The target is a bacterial DUF1844 domain-containing protein.

Target sequence: MDEKSAGGIDFYTFVLSLASSAFVHLGDAPHPDTGLPGKPDLALAHQTIDILAMLREKTKGNLTAEEEQFIDHLLTDLRLRYVSRQGGKPE

Starting minibinder: MKLKDVVKEIMKRAKDKSPSELLDALIAAYLYYIFAARNGGEFSVDELKKYYPKYSKEMWKEFKKIIKDLQ

Predicted starting complex, target first:
């Protein structure tokens, strides 16, 4: 495939870069640069999820159905994981 | 191969999967894309496993199939 617009970021890549960052801050994925778990930072995870939620709202009416499903699924699961990390475990 | 194509295929095949399995698959696709880009397009799904061990055997099997079908 010819690269006519190489260097541009698309919606999926941008959203996943934020989701990956949130996932790392939740402690659920390795840092992409090191392959090692990062230190969890629930405040930053929450902030990143809020950024994604703002993006979802600001793009309302401008996404394809596939793009909507994509970001909605990401937000739903990230929020569930965030709540799970806040709630603590049985001791 | 473009990340958007992998993402669309994962979304299509994951209709019977939990939201957690879907998110895991999407993050794995992103990591695969990043590592492949760093290696000039030469990066295997099997090499990715060492960076993301939380992904189950069944999820790895499905992910490899998606990557193969799109290549």
């Amino acid at each position: 495939m010819d690269e006519k617009s190489a260097g541009g970021i698309d919606f999926y890549t941008f959203v996943l870069s934020l989701a990956s960052s949130a996932f790392v801050h939740l402690g659920d994925a390795p840092h992409p640069d090191t392959g090692l778990p990062g230190k969890p930072d629930l405040a930053l995870a929450h902030q990143t999820i809020d950024i994604l939620a703002m993006l979802r709202e600001k793009t309302k009416g401008n996404l394809t159905a596939e793009e909507e499903q994509f970001i909605d699924h990401l937000l739903t699961d990230l929020r569930l994981r965030y709540v799970s990390r806040q709630g603590g475990k049985p001791e | 191969m473009k990340l958007k194509d992998v993402v669309k295929e994962i979304m299509k095949r994951a209709k019977d999967k939990s939201p957690s399995e879907l998110l895991d698959a999407l993050i794995a696709a992103y990591l695969y894309y990043i590592f492949a880009a760093r290696n000039g397009g030469e990066f295997s799904v099997d090499e990715l496993k060492k960076y993301y061990p939380k992904y189950s055997k069944e999820m790895w099997k499905e992910f490899k199939k998606i990557i193969k079908d799109l290549q």

All structures and outcomes here are computed rather than measured, with each predicted complex judged at its binding interface.

## Mutant 1: Leu3→His

Leu3→His, in the binder's first helix, comes out behind the starting design in the prediction. An aliphatic side chain gives way to a more polar ring, but neither version is placed reliably on the target, so contacts cannot explain the drop. The starting design remains the baseline.

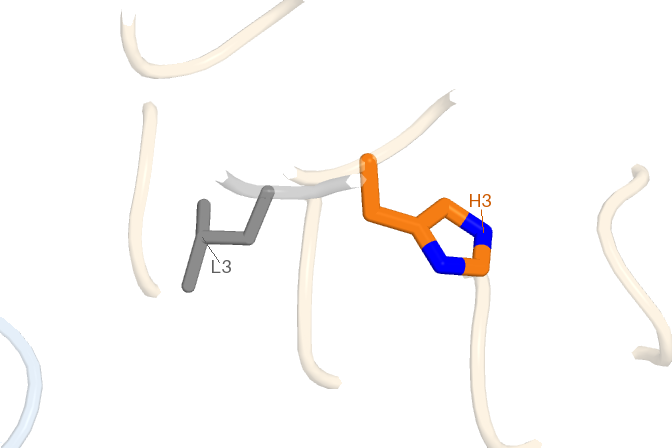
Leu3→His with the old binder laid onto the new pose, the old side chain gray and the new one orange; target residues, blue in other close-ups, are too distant to appear. In every panel, a dashed line is a polar contact in that particular model; a bond that most other predictions lack is treated as absent in the text.

## Mutant 2: Lys8→Asn

Lys8→Asn, also in helix 1, leaves predicted binding about the same. The mutation shortens the side chain and removes a positive charge, and the binder's position on the target stays uncertain. Lys8 is kept.

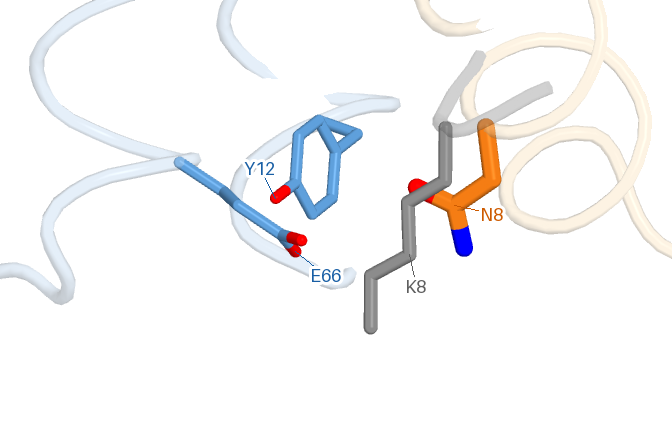
Lys8→Asn, shown with target Tyr12 and Glu66.

## Mutant 3: Met11→Ser

Further along helix 1, Met11→Ser is predicted to impair binding. Serine offers less hydrophobic surface than methionine and favors helices less. Either could matter, though there is no dependable model of the complex to check this against. The baseline stands.

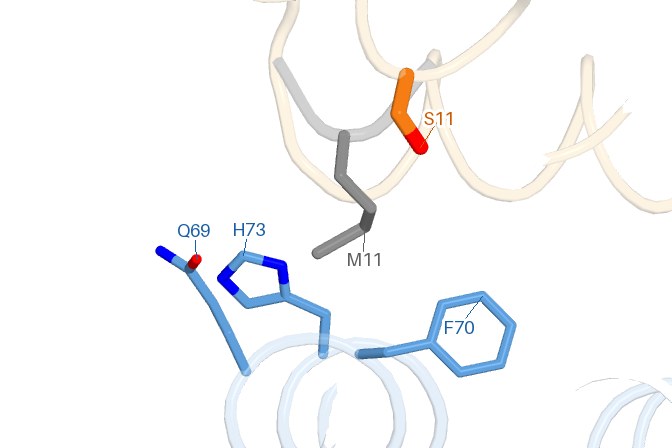
Met11→Ser, shown with target Gln69, Phe70 and His73.

## Mutant 4: Lys8→Val and Leu26→Val

Pairing Lys8→Val in helix 1 with Leu26→Val in helix 2 puts the design behind the baseline in the prediction. Both introduce a β-branched residue, which helices tend to accommodate less well. With docking still unresolved and two mutations at once, the cause remains open, and neither is kept.

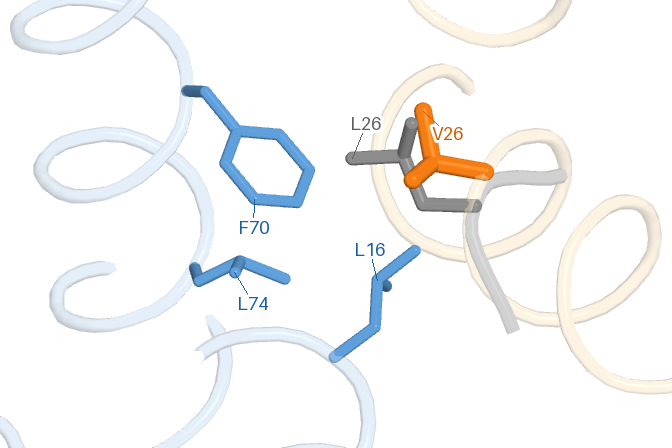
Leu26→Val, shown with target Leu16, Phe70 and Leu74.

## Mutant 5: Leu3→Arg and Tyr33→Phe

Leu3→Arg in helix 1 and Tyr33→Phe in helix 2 are together predicted to impair binding. One adds a charge at a hydrophobic position and the other removes a hydroxyl. There are no trustworthy contacts to interpret, and both are dropped.

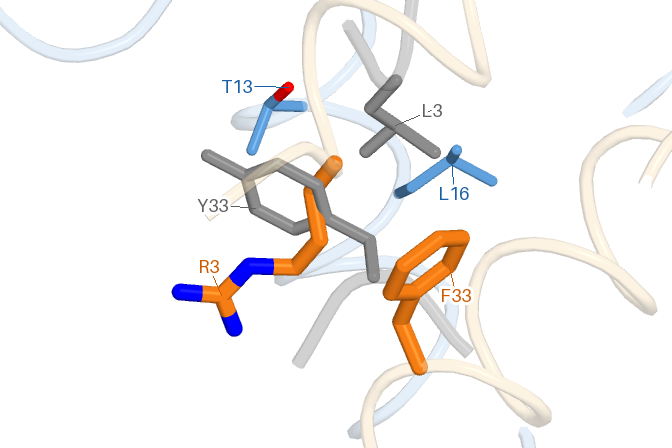
Leu3→Arg and Tyr33→Phe, shown with target Thr13 and Leu16.

## Mutant 6: Ile27→Leu

With Ile27→Leu in helix 2, the prediction is essentially unchanged. The side chain keeps its size and hydrophobicity while its branch point moves, and the binder still has no well-defined place on the target. Ile27 stays.

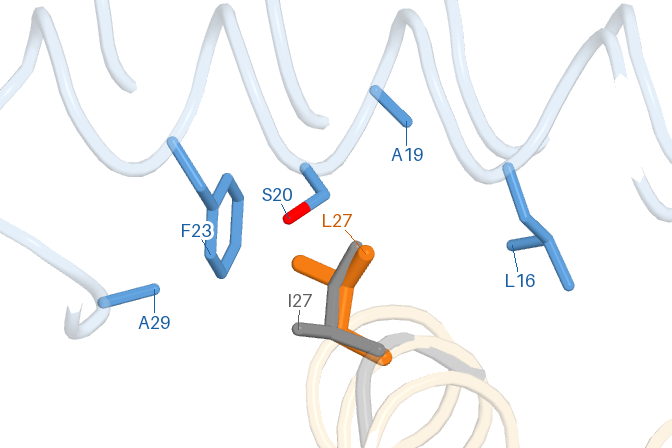
Ile27→Leu, shown with target Leu16, Ala19, Ser20, Phe23 and Ala29.

## Mutant 7: Leu23→Thr

Leu23→Thr, in helix 2, comes out far ahead in the prediction. Where the leucine version could not be placed reliably, this binder takes a defined position. Its Thr23 rests against target Phe23 and Asp77 and forms hydrogen bonds to target His73 and Asp77.

This patch of the target mixes aromatic and polar groups. Threonine probably suits it by offering both a methyl group and a hydroxyl, whereas the larger leucine side chain cannot hydrogen-bond at all. This mutant becomes the baseline.

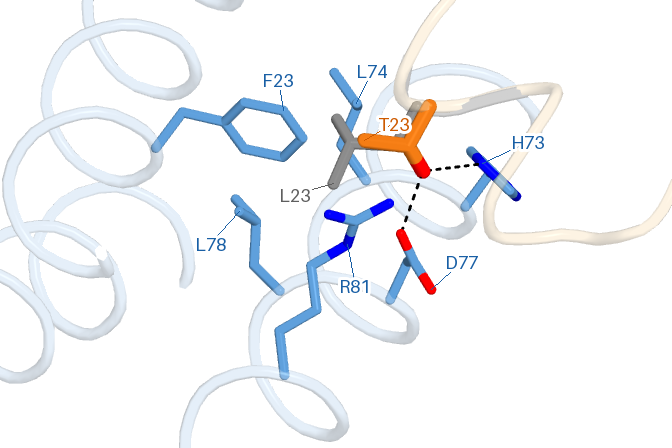
Leu23→Thr, shown with target Phe23, His73, Leu74, Asp77, Leu78 and Arg81.

## Mutant 8: Leu3→Glu and Ile27→Ala

Combining Leu3→Glu in helix 1 with Ile27→Ala in helix 2 is predicted to impair binding severely. In the baseline, binder Leu3 lies against target Thr13 and Leu16, while binder Ile27 covers target Ala19, Ser20 and Phe23. The mutant no longer docks with any certainty. Losing two hydrophobic supports along one target helix is a plausible cause, although their shares cannot be separated. Both original residues are retained.

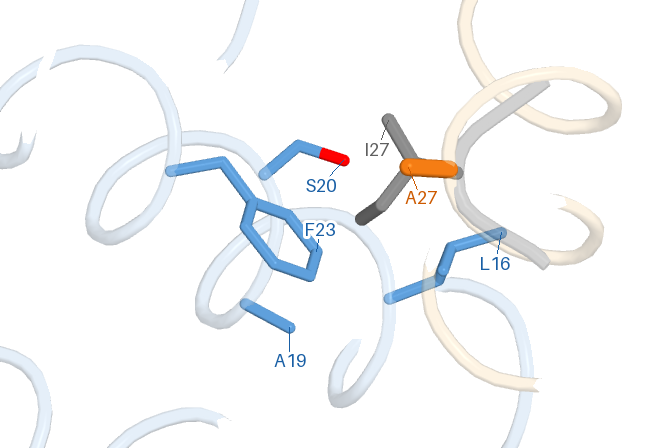
Ile27→Ala, shown with target Leu16, Ala19, Ser20 and Phe23.

## Mutant 9: Tyr52→Arg

Tyr52→Arg, in a binder loop, comes out level with the baseline in the prediction. The tyrosine leans on target Ala29 and Pro30, whereas arginine finds no lasting partner. Binder Tyr51 picks up contact with target Pro30, and binder Tyr55 leaves target Phe23. The neighboring Tyr51 may be making up for the lost ring. The mutation is not carried forward.

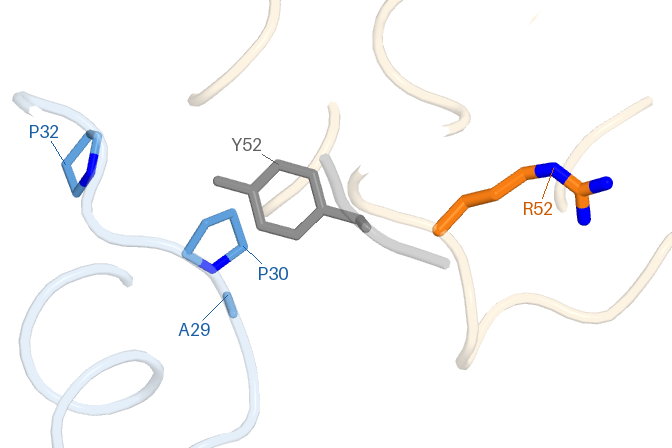
Tyr52→Arg, shown with target Ala29, Pro30 and Pro32.

## Mutant 10: Tyr51→Trp

In helix 3, Tyr51→Trp makes no appreciable difference to predicted binding. Tyrosine only grazes target Pro30 and Gly35, and the larger indole packs against both, while binder Tyr55 again loses target Phe23. More aromatic surface here brings no net benefit, so Tyr51 stays.

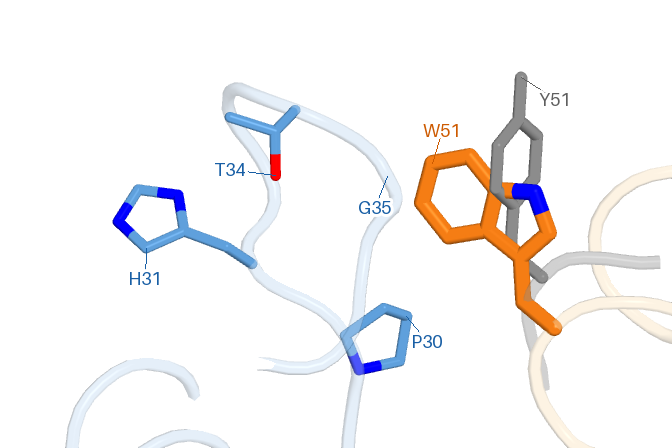
Tyr51→Trp, shown with target Pro30, His31, Thr34 and Gly35.

## Mutant 11: Leu22→Ala and Asp24→Arg

Leu22→Ala and Asp24→Arg, both in helix 2, leave the prediction about where it was. Alanine gives up most of the leucine's contact with target His73. The salt bridge from binder Asp24 to target Arg81 is replaced by two nearby positive charges. Elsewhere, binder Met11 gains target His73 and binder Tyr55 loses target Phe23.

These changes look unfavorable on balance, so the contacts do not readily explain the tie. The salt bridge may simply contribute little. Neither mutation is adopted.

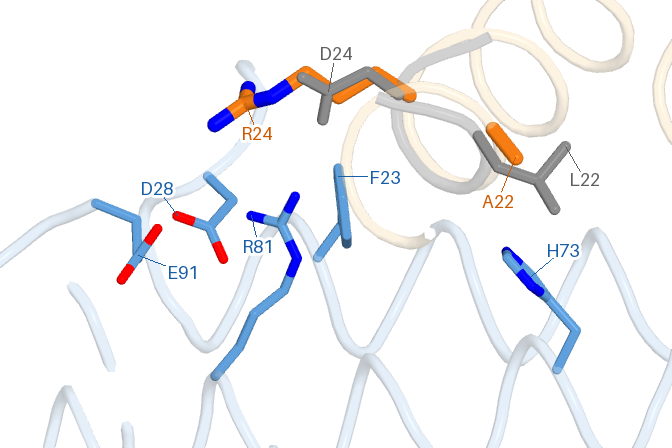
Asp24→Arg and Leu22→Ala, shown with target Phe23, Asp28, His73, Arg81 and Glu91.

## Mutant 12: Leu31→Ser and Phe35→Trp

The helix 2 pair Leu31→Ser and Phe35→Trp is predicted to bind about as well as the baseline. Serine touches target Pro32, as leucine does. Phenylalanine only brushes that proline, but tryptophan hydrogen-bonds to its backbone and spreads over target Pro32, Asp33 and Thr34.

Binder Tyr30 and Arg38 also gain contact with target Pro32 and Asp33, respectively. Meanwhile, binder Lys8 loses its salt bridge to target Glu66, and binder Tyr55 comes off target Phe23. The gains and losses may cancel, and the baseline is unchanged.

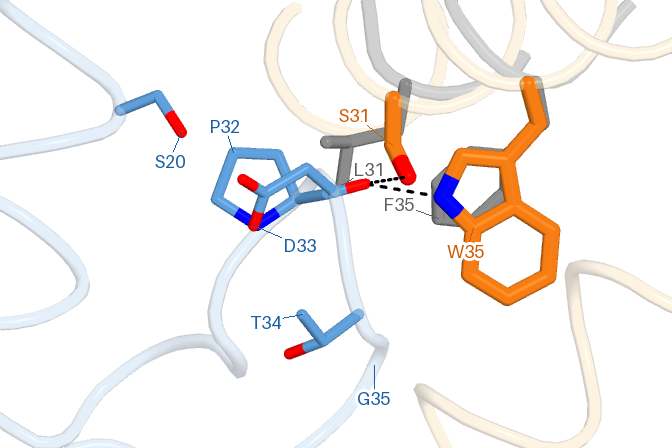
Phe35→Trp and Leu31→Ser, shown with target Ser20, Pro32, Asp33, Thr34 and Gly35.

## Mutant 13: Pro19→Leu and Tyr52→Phe

Pro19→Leu in helix 2, together with Tyr52→Phe in the loop, is predicted to improve binding. Binder position 19 keeps its backbone hydrogen bond to target His73, and leucine adds packing against target His73, Thr76 and Asp77. Binder Thr23 gains a backbone hydrogen bond to the same histidine.

Binder Phe52 lacks the tyrosine's contacts with target Ala29 and Pro30 and only skims target Phe23. Binder Tyr51 gains target Pro30, while binder Tyr55 loses target Phe23. The closer fit around the histidine is a possible explanation, but neither mutation is tested alone. Both enter the baseline.

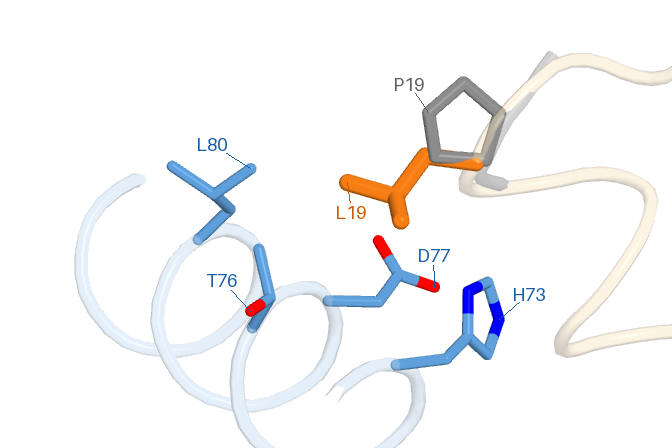
Pro19→Leu, shown with target His73, Thr76, Asp77 and Leu80.

## Mutant 14: Leu31→Tyr

Leu31→Tyr, in helix 2, comes out ahead of the new baseline in the prediction. Leucine reaches only target Pro32. Tyrosine lies against target Ala29, Pro30 and Pro32 and hydrogen-bonds to the Pro30 backbone. Binder Phe52 now also settles onto target Ala29 and Pro30.

Aromatic rings pack well against prolines, and loops often leave backbone groups free for hydrogen bonding. Tyrosine appears to exploit both, with a reach that the serine of mutant 12 lacks. Tyr31 is carried forward.

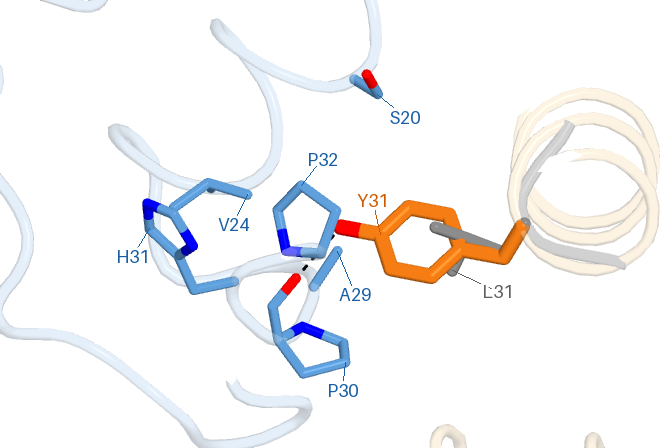
Leu31→Tyr, shown with target Ser20, Val24, Ala29, Pro30, His31 and Pro32.

## Mutant 15: Val7→Met

Val7→Met, in helix 1, falls far behind in the prediction. Valine sits against target Tyr12 and Phe70, and methionine keeps both while adding target Leu16. Binder Lys8 gains a salt bridge to target Glu66, but binder Ser20 loses a hydrogen bond to target Arg81.

The contacts alone do not account for so large a drop. One possibility is that the longer side chain overfills its space and shifts the binder. Val7 is retained.

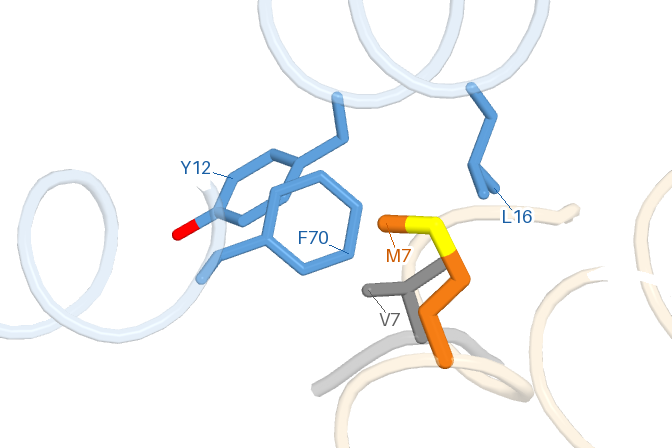
Val7→Met, shown with target Tyr12, Leu16 and Phe70.

## Mutant 16: Phe52→Val

The loop mutation Phe52→Val is predicted to impair binding. Phenylalanine contacts target Ala29 and Pro30, while the shorter valine has no consistent contact with the target. Binder Tyr31 also loses its packing against target Pro30.

Arginine at position 52 is tolerated in mutant 9, where position 31 is still leucine. This suggests that the ring matters more once Tyr31 is present, perhaps because the two aromatics hold the target loop together. The baseline keeps Phe52.

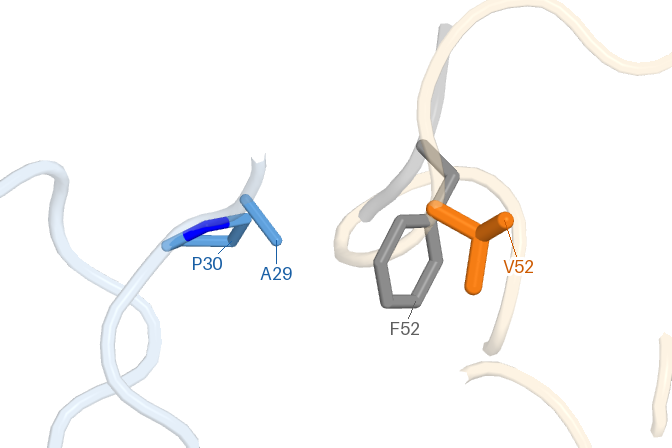
Phe52→Val, shown with target Ala29 and Pro30.

## Mutant 17: Leu3→Ala and Tyr30→Phe

With Leu3→Ala in helix 1 and Tyr30→Phe in helix 2, the design comes out behind in the prediction. Alanine loses the leucine's contact with target Leu16 and scarcely reaches target Thr13. Phenylalanine preserves the tyrosine's packing against target Leu16, Ser17 and Ser20. Binder Tyr31 loses target Ala29, and binder Lys8 gains the salt bridge to target Glu66.

Reduced packing at position 3 would fit the earlier mutants there, but an effect of the missing hydroxyl at position 30 cannot be excluded. Neither mutation is kept.

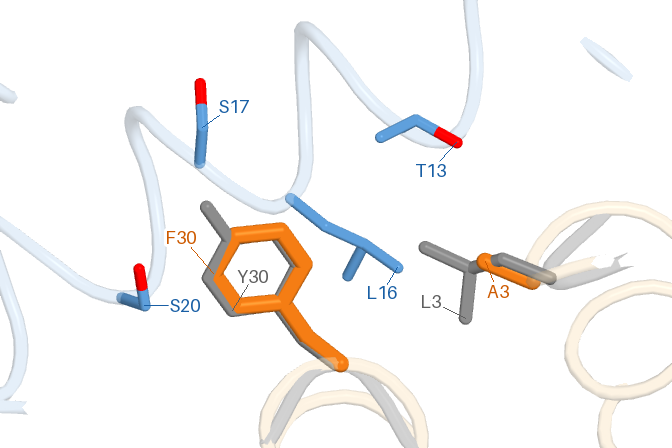
Tyr30→Phe and Leu3→Ala, shown with target Thr13, Leu16, Ser17 and Ser20.

## The resulting design

The best design overall is mutant 14, which carries Pro19→Leu, Leu23→Thr, Leu31→Tyr and Tyr52→Phe. It comes out far ahead of the start in the prediction, with a confidently modelled interface.

Final sequence: MKLKDVVKEIMKRAKDKSLSELTDALIAAYYYYIFAARNGGEFSVDELKKYFPKYSKEMWKEFKKIIKDLQ

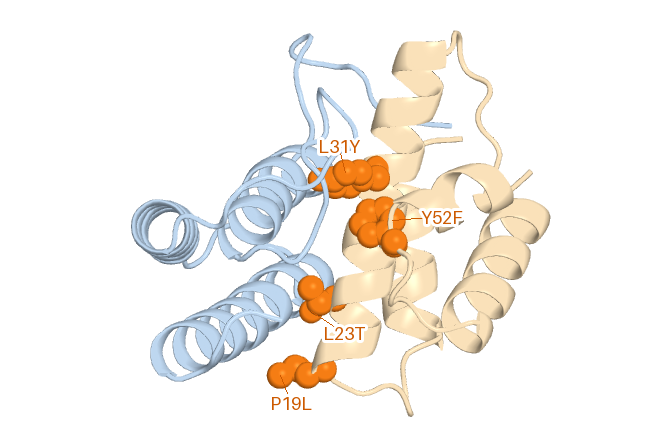
The whole final complex, with the target pale blue, the binder pale orange and the side chains that differ from the start as orange spheres.

## What this target wants from a binder

The predictions favor an interface built around binder helix 2. The clearest preference is for threonine over leucine at position 23, where a small polar side chain can hydrogen-bond to target His73 and Asp77. Binder Leu19 packs on the same patch, although its benefit is seen only jointly with Phe52. Binder Leu26 covers target Phe70 and Leu74, while binder Ile27 and Tyr30 lie along the target helix from Leu16 to Phe23.

At the target loop containing Ala29, Pro30 and Pro32, the predictions favor tyrosine at binder position 31, accompanied by an aromatic ring at 52. In helix 1, they favor hydrophobic side chains of matched size: Leu3 against target Thr13 and Leu16, the compact Val7 against target Tyr12 and Phe70, and Met11 against target Gln69 and Phe70.

The mutations to avoid are methionine at binder position 7, serine at 11, and valine at 52 when Tyr31 is present. Every mutant that replaces Leu3 also falls behind, most sharply when Leu3→Glu is paired with Ile27→Ala, though only histidine is tested alone. Extra tryptophan contacts bring no net gain, and salt bridges to target Glu66 or Arg81 are a poor guide to the outcome. The predictions appear to favor well-fitted packing with a few well-placed hydrogen bonds over added bulk or charge pairing.